Biochemist: The target is a plant glutathione peroxidase: MASHSNQPQSIHEFTVKDAKGNDVNLSTYKGKVLLIVNVASQCGLTNSNYTELTQLYEKYKNQGLEILAFPCNQFGSQEPGTNEEIQEFVCTRFKAEYPVFDKVEVNGDNAAPIYKYMKSVKGGLFGDNIKWNFSKFLVNKEGEVVDRYAPTTSPLSIEKDIKKLLEKA

The starting design is an antibody Fv: VH: EVQLVESGGGLVQPGGSLRLSCAASGFTIKGYYMHWVRQAPGKGLEWVASINPYDGDTSYADSVKGRFTISADTSKNTAYLQMNSLRAEDTAVYYCARWIPPGLDYWGQGTLVTVSS VL: DIQMTQSPSSLSASVGDRVTITCRASQSIDDELAWYQQKPGKAPKLLIYSASKLQSGVPSRFSGSRSGTDFTLTISSLQPEDFATYYCQQDYSDPMTFGQGTKVEIK

Backbone model:
């Protein structure tokens, strides 16, 4: 029996909370390409990012793209609402059908374990901490974090990278 | 509506200390990276330090590490720069600025620090 | 550290001229570049963010562009209020760094 590592090797090893507080094991996303984004409802980047995320999702959801959105209030206090208010806003305004999870912290001692992991894998290119709302991580079908994008990188500008990952067997 | 007002500058001898304040109004500093940027007379801009008051995440330019401490008091909506062991090359106008990606969108008027015998 | 190299360090121009200022990053910084205008005795003012996006309240004669690690600020028709010093700044990687500045003077 091979010894196991105490460090995670994949996004699929994490469990997160959905908006209702239920556990979601991310192993359910094996075989899918994931775009993981910390989001906010009251940011200057909100409209453009949600519009483009919804466009990407509609185009690629049936080809294996999933978008995992994590509300976060750490930047400008721009996500103050309850999970219910956030769900209503995103669904009504942007027709988002991709998952929007429980609100989390992404920096500091109380950062969600998934964010501590993703930053450790792709921290060296852009610094370690998340700098603002709408930072993005790209994850391949095997659960490996393959890239990290700044808040100002538009979701549609990531499309070529998403296509490459989706086209791999 | 958004305003940043620096204070605490003045004349100080080498080796001395000063504490600068940056009082913010029109927004709540908790959750924004707040910065100090300085400009020596007739020179360009040099970043000095930053803090996010939400979690205390700080960083410093190498030229000031160990001598300067950035801090914030969210109850007073104010950021601070404690400057110790001051040197002649620290002489500058010190600006406080708010960061929103990817730029410093609001700046204070600056406060002059002069380090001279 | 990422070095930002501006050129020219100064230029003289007449009202109505097209002015171009260049900033080169020492490595890739994606679009994470801002341009600032500073008039004497005043704080810098943000003009352009994300390399090419115009800050609210900034006249449309200002524009920014990127080609690889080369960034350009253009003033399409220089006005009297545009005589100032211009700085580029990257925030891609700590520490944030500024170009040395470009002074635009009246001819």
């Amino acid at each position: 029996m091979a010894s196991h590592s105490n460090q995670p090797q994949s996004i699929h090893e994490f469990t997160v909370k959905d908006a209702k507080g239920n556990d979601v094991n991310l192993s359910t996303y094996k075989g899918k390409v994931l775009l993981i984004v910390n989001v906010a409802s009251q940011c200057g980047l909100t409209n453009s990012n949600y519009t483009e995320l919804t466009q990407l999702y509609e185009k690629y959801k049936n080809q294996g793209l999933e978008i995992l959105a994590f509300p976060c209030n750490q930047f400008g206090s721009q996500e103050p609402g309850t999970n219910e208010e956030i769900q209503e806003f995103v669904c009504t305004r942007f027709k988002a059908e991709y998952p929007v999870f429980d609100k989390v912290e992404v920096n500091g001692d109380n950062a969600a374990p998934i964010y501590k992991y993703m930053k450790s894998v792709k921290g060296g290119l852009f610094g370690d901490n998340i700098k603002w709302n709408f930072s993005k991580f790209l994850v391949n079908k095997e659960g490996e974090v393959v890239d990290r994008y700044a808040p100002t990188t538009s979701p549609l500008s990531i499309e070529k990278d998403i296509k490459k990952l989706l086209e791999k067997a | 509506e958004v305003q940043l007002v620096e204070s605490g500058g003045g004349l100080v001898q080498p080796g001395g200390s000063l504490r600068l304040s940056c009082a913010a109004s029109g927004f709540t500093i908790k959750g924004y990276y707040m910065h100090w940027v300085r400009q020596a007379p007739g020179k360009g801009l040099e970043w000095v330090a930053s803090i996010n008051p939400y979690d205390g995440d700080t960083s410093y330019a190498d030229s000031v590490k160990g001598r300067f401490t950035i801090s914030a008091d969210t109850s007073k909506n104010t950021a601070y720069l404690q400057m110790n062991s001051l040197r002649a090359e620290d002489t500058a106008v010190y600006y406080c600025a708010r960061w929103i990606p990817p730029g410093l969108d609001y700046w204070g008027q600056g406060t002059l620090v002069t380090v001279s015998s | 550290d990422i070095q930002m190299t501006q050129s020219p360090s100064s230029l003289s121009a007449s009202v109505g001229d097209r002015v171009t200022i260049t900033c080169r990053a020492s490595q890739s910084i994606d679009d994470e570049l801002a341009w600032y205008q500073q008039k004497p005795g005043k704080a810098p003012k943000l003009l352009i963010y994300s390399a090419s996006k115009l800050q609210s309240g900034v006249p449309s004669r200002f524009s920014g562009s990127r080609s690889g690690t080369d960034f350009t600020l253009t003033i399409s028709s220089l006005q009297p209020e545009d005589f100032a010093t211009y700085y580029c700044q990257q925030d891609y990687s700590d520490p944030m760094t500024f170009g040395q500045g470009t002074k635009v003077e009246i001819k």

How does it sit?

Structural biologist: Mostly on target loops. Numbering each chain sequentially, heavy Tyr32, Tyr33 and CDR-H3 gather around the target's Lys131 and Trp132, while light Asp94 forms a salt bridge with Lys131. All structures and binding effects here are computational calls from a prediction model, not measurements.

Biochemist: Does light E32F+Y92D leave binding unchanged?

Structural biologist: No, predicted binding goes down, and the baseline, our best design so far, stays. Glu32 lay against the target's Ala150 and Tyr92 against Phe126. The variant has no reliable pose to show which change hurts.

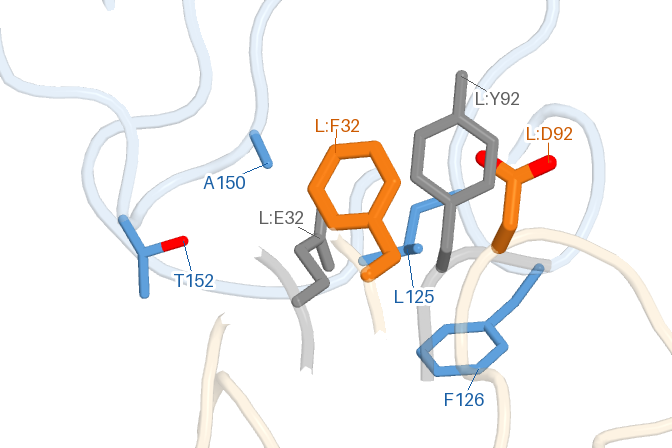
Light E32F+Y92D near target Phe126 and Ala150, with old side chains gray, new ones orange and target residues blue. Here and below, any dashes link polar atoms that lie close in one sampled model; the text counts only contacts that most of the models share.

Biochemist: Would light E32D count as affinity-maturing?

Structural biologist: No, it erodes predicted affinity, and the pose is uncertain. Aspartate keeps the charge but is shorter, so reach toward the target's Ala150 may matter.

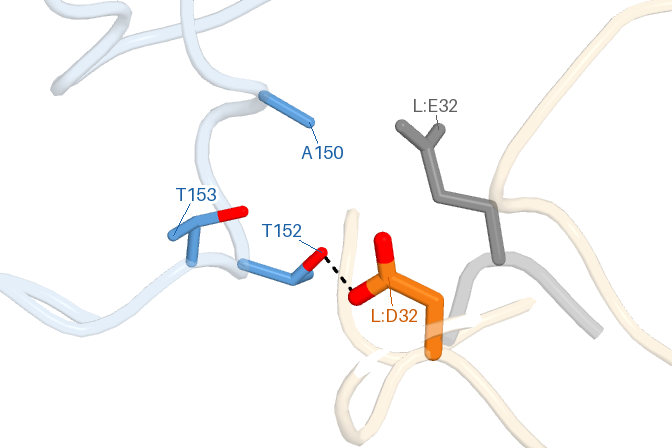
Light E32D near target Ala150 and Thr152.

Biochemist: Is binding diminished with heavy Y32K + light D91Y?

Structural biologist: Yes, in the prediction, with no dependable pose. Tyr32 rested on the target's Gly76 and Trp132, while Asp91 only grazed Lys131. Losing aromatic packing is a plausible cause, though either change could be responsible.

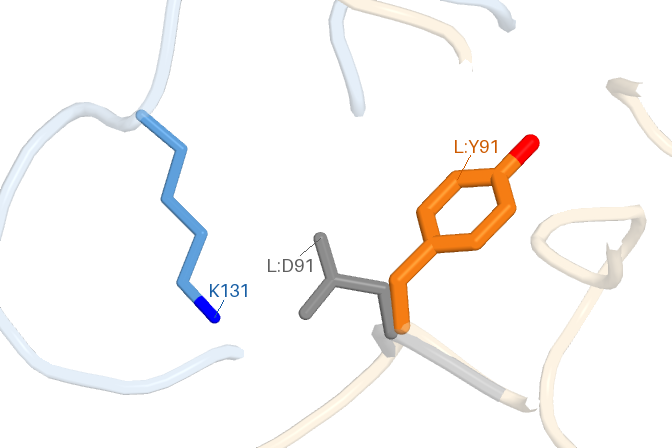
Light D91Y near target Lys131, laid onto the earlier design's pose.

Biochemist: Is complex formation favoured or disfavoured by heavy Y32W + light Y92F?

Structural biologist: Disfavoured, the model says, without settling on a pose. The ring against the target's Gly76 and Trp132 grows, and the one against Phe126 loses its hydroxyl. Staying aromatic at both is apparently not enough.

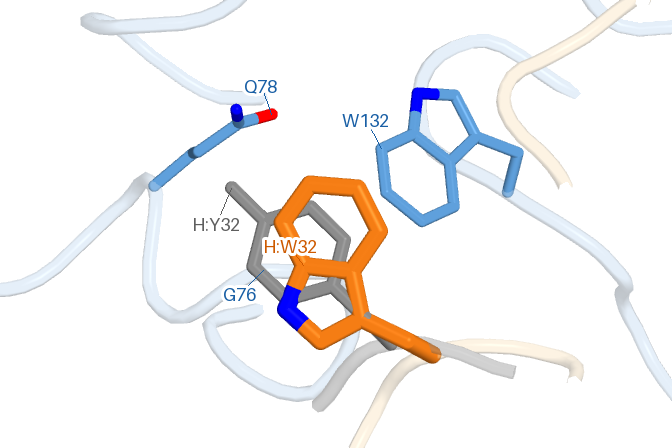
Heavy Y32W near target Gly76 and Trp132.

Biochemist: How does heavy G31D + light E32F look for binding?

Structural biologist: Poor; predicted binding deteriorates and the placement is unreliable. Gly31 made a backbone hydrogen bond with the target's Gly76, and light Glu32 is again replaced beside Ala150. Their effects can't be separated.

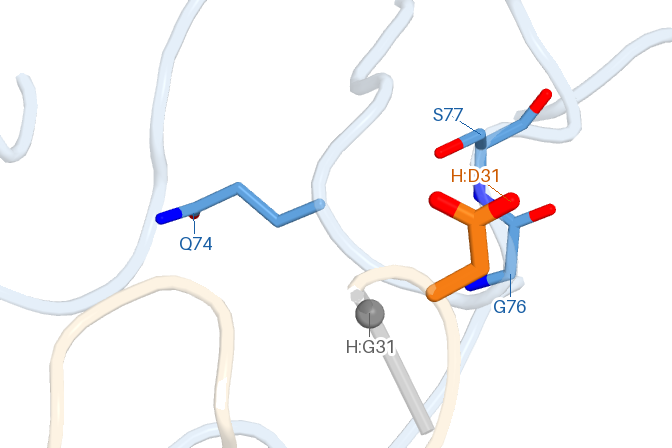
Heavy G31D near target Gly76, laid onto the earlier design's pose.

Biochemist: Does heavy Y54H leave binding unchanged?

Structural biologist: No, computed binding goes down. Tyr54 leaned on the target's Gln74. The smaller histidine may cover it less well, but the pose is too uncertain to tell.

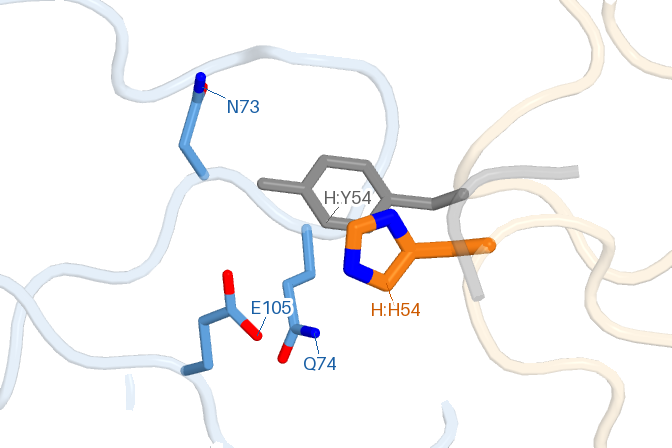
Heavy Y54H near target Gln74 and Glu105.

Biochemist: Would heavy D57Y + light D30T be affinity-maturing?

Structural biologist: Yes, it matures predicted affinity and becomes the baseline. Asp57 hydrogen-bonded to the target's Asn129; Tyr57 packs against Asn129 and Phe126 and bonds to the Gly127 backbone. Heavy Tyr33 also gains Phe126, and heavy Asp55 gains Asn107 and Gly108. Light position 30 gives up a faint touch on Phe126. The tyrosine looks the likelier contributor, though it isn't tested alone.

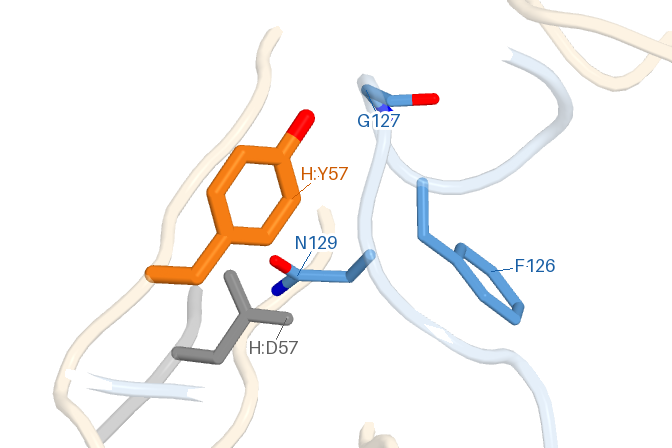
Heavy D57Y near target Phe126, Gly127 and Asn129.

Biochemist: Is binding diminished in the heavy N52Y variant?

Structural biologist: No, predicted binding is enhanced, so we carry it forward. Asn52 scarcely reached the target's Asn107, whereas tyrosine packs on Phe75 and hydrogen-bonds to the Gln74 backbone. The ring seems to fill unused space. Light Asp94 regains its Lys131 salt bridge, although heavy Tyr33, His35 and Tyr57 lose Phe126.

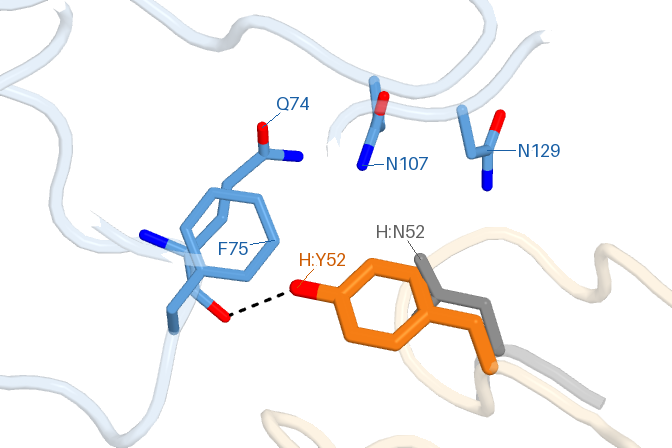
Heavy N52Y near target Gln74, Phe75 and Asn107.

Biochemist: Is the complex favoured or disfavoured by heavy P101V?

Structural biologist: Disfavoured in the model. Valine keeps proline's contacts with the target's Trp132 and Pro151 and adds Leu45 and Thr152, so contacts don't explain it. Perhaps proline's rigidity holds CDR-H3 in shape.

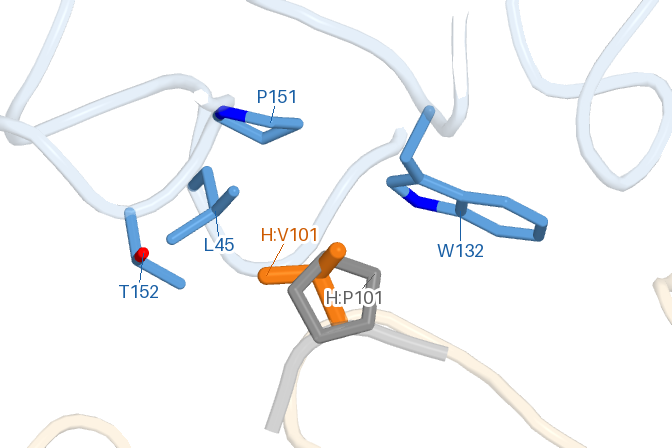
Heavy P101V near target Leu45, Trp132, Pro151 and Thr152.

Biochemist: How does light S50I+S93T look?

Structural biologist: Unremarkable, with predicted binding about the same, so the baseline stays. Ile50 packs on the target's Thr152, which serine only brushed, but Thr93 loses serine's backbone hydrogen bond and most of its packing with Leu125. Gain and loss may cancel.

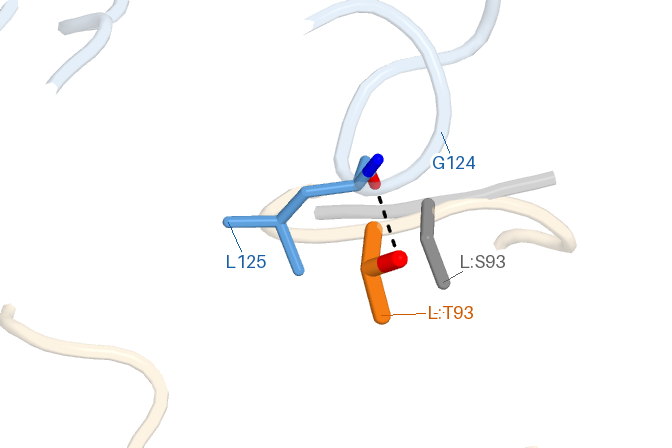
Light S93T near target Gly124 and Leu125.

Biochemist: Does heavy W99Q leave binding unchanged?

Structural biologist: No, predicted binding falls sharply, and no trustworthy pose emerges. Tryptophan lay against the target's Lys131, and glutamine probably can't replace that broad, flat surface.

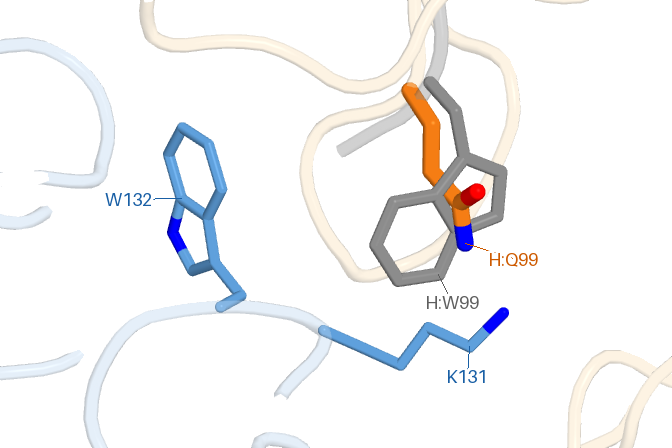
Heavy W99Q near target Lys131 and Trp132.

Biochemist: Would heavy G31Y+Y54R mature affinity?

Structural biologist: No, it badly erodes predicted affinity. Tyr31 keeps the backbone bond to the target's Gly76 and adds packing there and on Ser77. Arg54 still touches Gln74, but trades tyrosine's packing and hydrogen bond with Glu105 for a salt bridge. Light Asp94 loses its bridge to Lys131, while contacts with Phe126 return. These shifts don't clearly explain so large a drop.

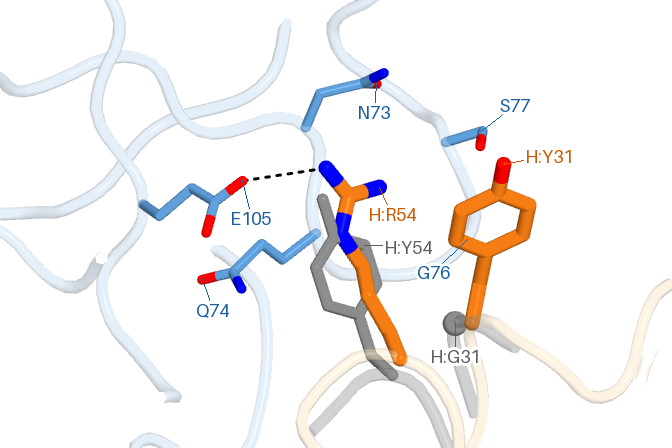
Heavy G31Y+Y54R near target Gln74, Gly76, Ser77 and Glu105.

Biochemist: Is binding diminished with heavy Y52F + light D91L?

Structural biologist: No, it is predicted to be enhanced, giving a new baseline. Phe52 gives up the hydrogen bond to the target's Gln74 but packs against both Gln74 and Phe75, suggesting the hydroxyl is dispensable. Asp91 only skimmed Phe126 and Lys131, and Leu91 makes no lasting contact. Either change could supply the gain.

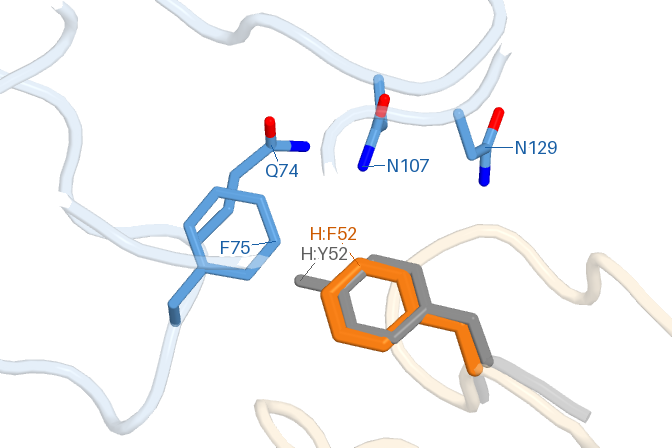
Heavy Y52F near target Gln74 and Phe75.

Biochemist: Is complex formation favoured or disfavoured by heavy Y33M?

Structural biologist: Strongly disfavoured, by prediction. Tyr33 packed on the target's Lys131 and hydrogen-bonded to the Ile130 backbone. Methionine does neither and lies against Phe126. New polar contacts from light Glu32 and Asp94 don't compensate, so the ring and its hydroxyl probably anchor this loop.

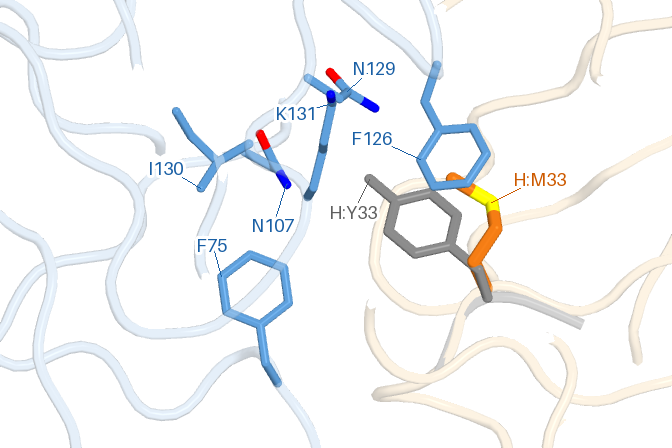
Heavy Y33M near target Phe126, Ile130 and Lys131.

Biochemist: How does heavy T28D+F52Y look?

Structural biologist: Poor; modelled binding deteriorates even though Tyr52 restores the bond to the target's Gln74 in place of packing there. Position 28 has no stable contact before or after. This fits a preference for phenylalanine at 52, but the added charge could also matter.

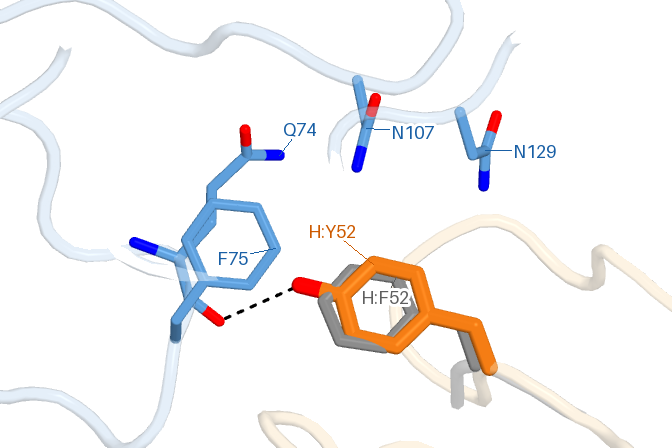
Heavy F52Y near target Gln74 and Phe75.

Biochemist: Does heavy P102M leave binding unchanged?

Structural biologist: No, predicted binding goes up, and this becomes the baseline. Proline touched the target's Thr152; the longer methionine reaches Leu45, plausibly a better hydrophobic partner. Heavy Trp99 and light Asp94 also pick up Leu125, and light Glu32 forms a salt bridge with Lys131.

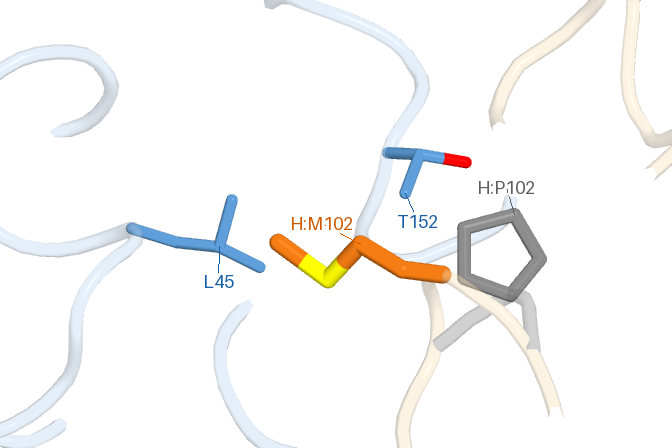
Heavy P102M near target Leu45 and Thr152.

Biochemist: On this baseline, would heavy W99Q be affinity-maturing?

Structural biologist: No, predicted affinity again drops steeply. Trp99 now spans the target's Leu125, Phe126, Lys131 and Trp132, whereas glutamine barely meets Lys131. Heavy Tyr33, His35 and Tyr57 lose Phe126 too, suggesting the tryptophan organizes the surrounding interface.

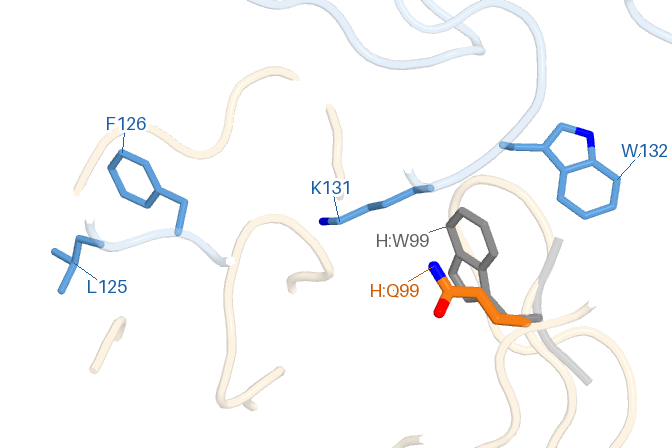
Heavy W99Q near target Leu125, Phe126, Lys131 and Trp132.

Biochemist: Which design is best overall?

Structural biologist: The one with heavy N52F+D57Y+P102M and light D30T+D91L. It has a confident modelled interface and is predicted to bind far better than the start: VH: EVQLVESGGGLVQPGGSLRLSCAASGFTIKGYYMHWVRQAPGKGLEWVASIFPYDGYTSYADSVKGRFTISADTSKNTAYLQMNSLRAEDTAVYYCARWIPMGLDYWGQGTLVTVSS VL: DIQMTQSPSSLSASVGDRVTITCRASQSITDELAWYQQKPGKAPKLLIYSASKLQSGVPSRFSGSRSGTDFTLTISSLQPEDFATYYCQQLYSDPMTFGQGTKVEIK

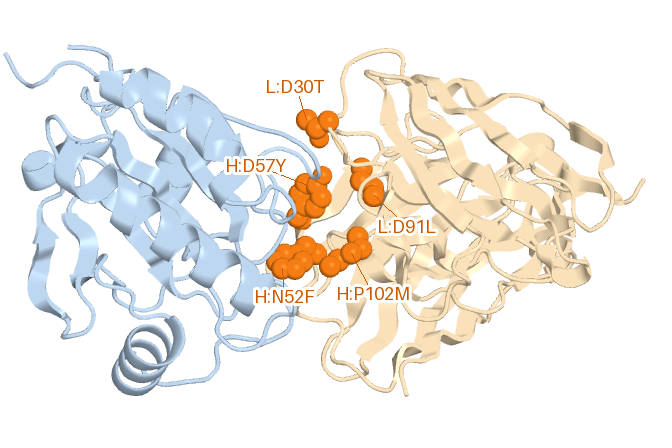
The final complex, with the target pale blue, the binder pale orange and side chains that differ from the start as orange spheres.

Biochemist: So what does this target want?

Structural biologist: The predictions favor an aromatic core on the target's Leu125 to Trp132 loop: heavy Trp99 across its side chains, with heavy Tyr33 and probably Tyr57 both packing and bonding to its backbone. Around that, they favor a heavy-chain ring at 52 against Phe75, probably phenylalanine, tyrosine at 54 by Gln74 and Glu105, proline at 101 on Trp132, and methionine at 102 reaching Leu45. Light Glu32 supplies an acid long enough to meet Lys131.

They argue most strongly against replacing the rings at heavy 99 and 33 with flexible side chains. Heavy Gly31 and Tyr32 and light Tyr92 also seem best kept, though they change only in paired steps. Avoid trusting an extra contact or salt bridge on its own, since several variants gain one and still lose predicted affinity.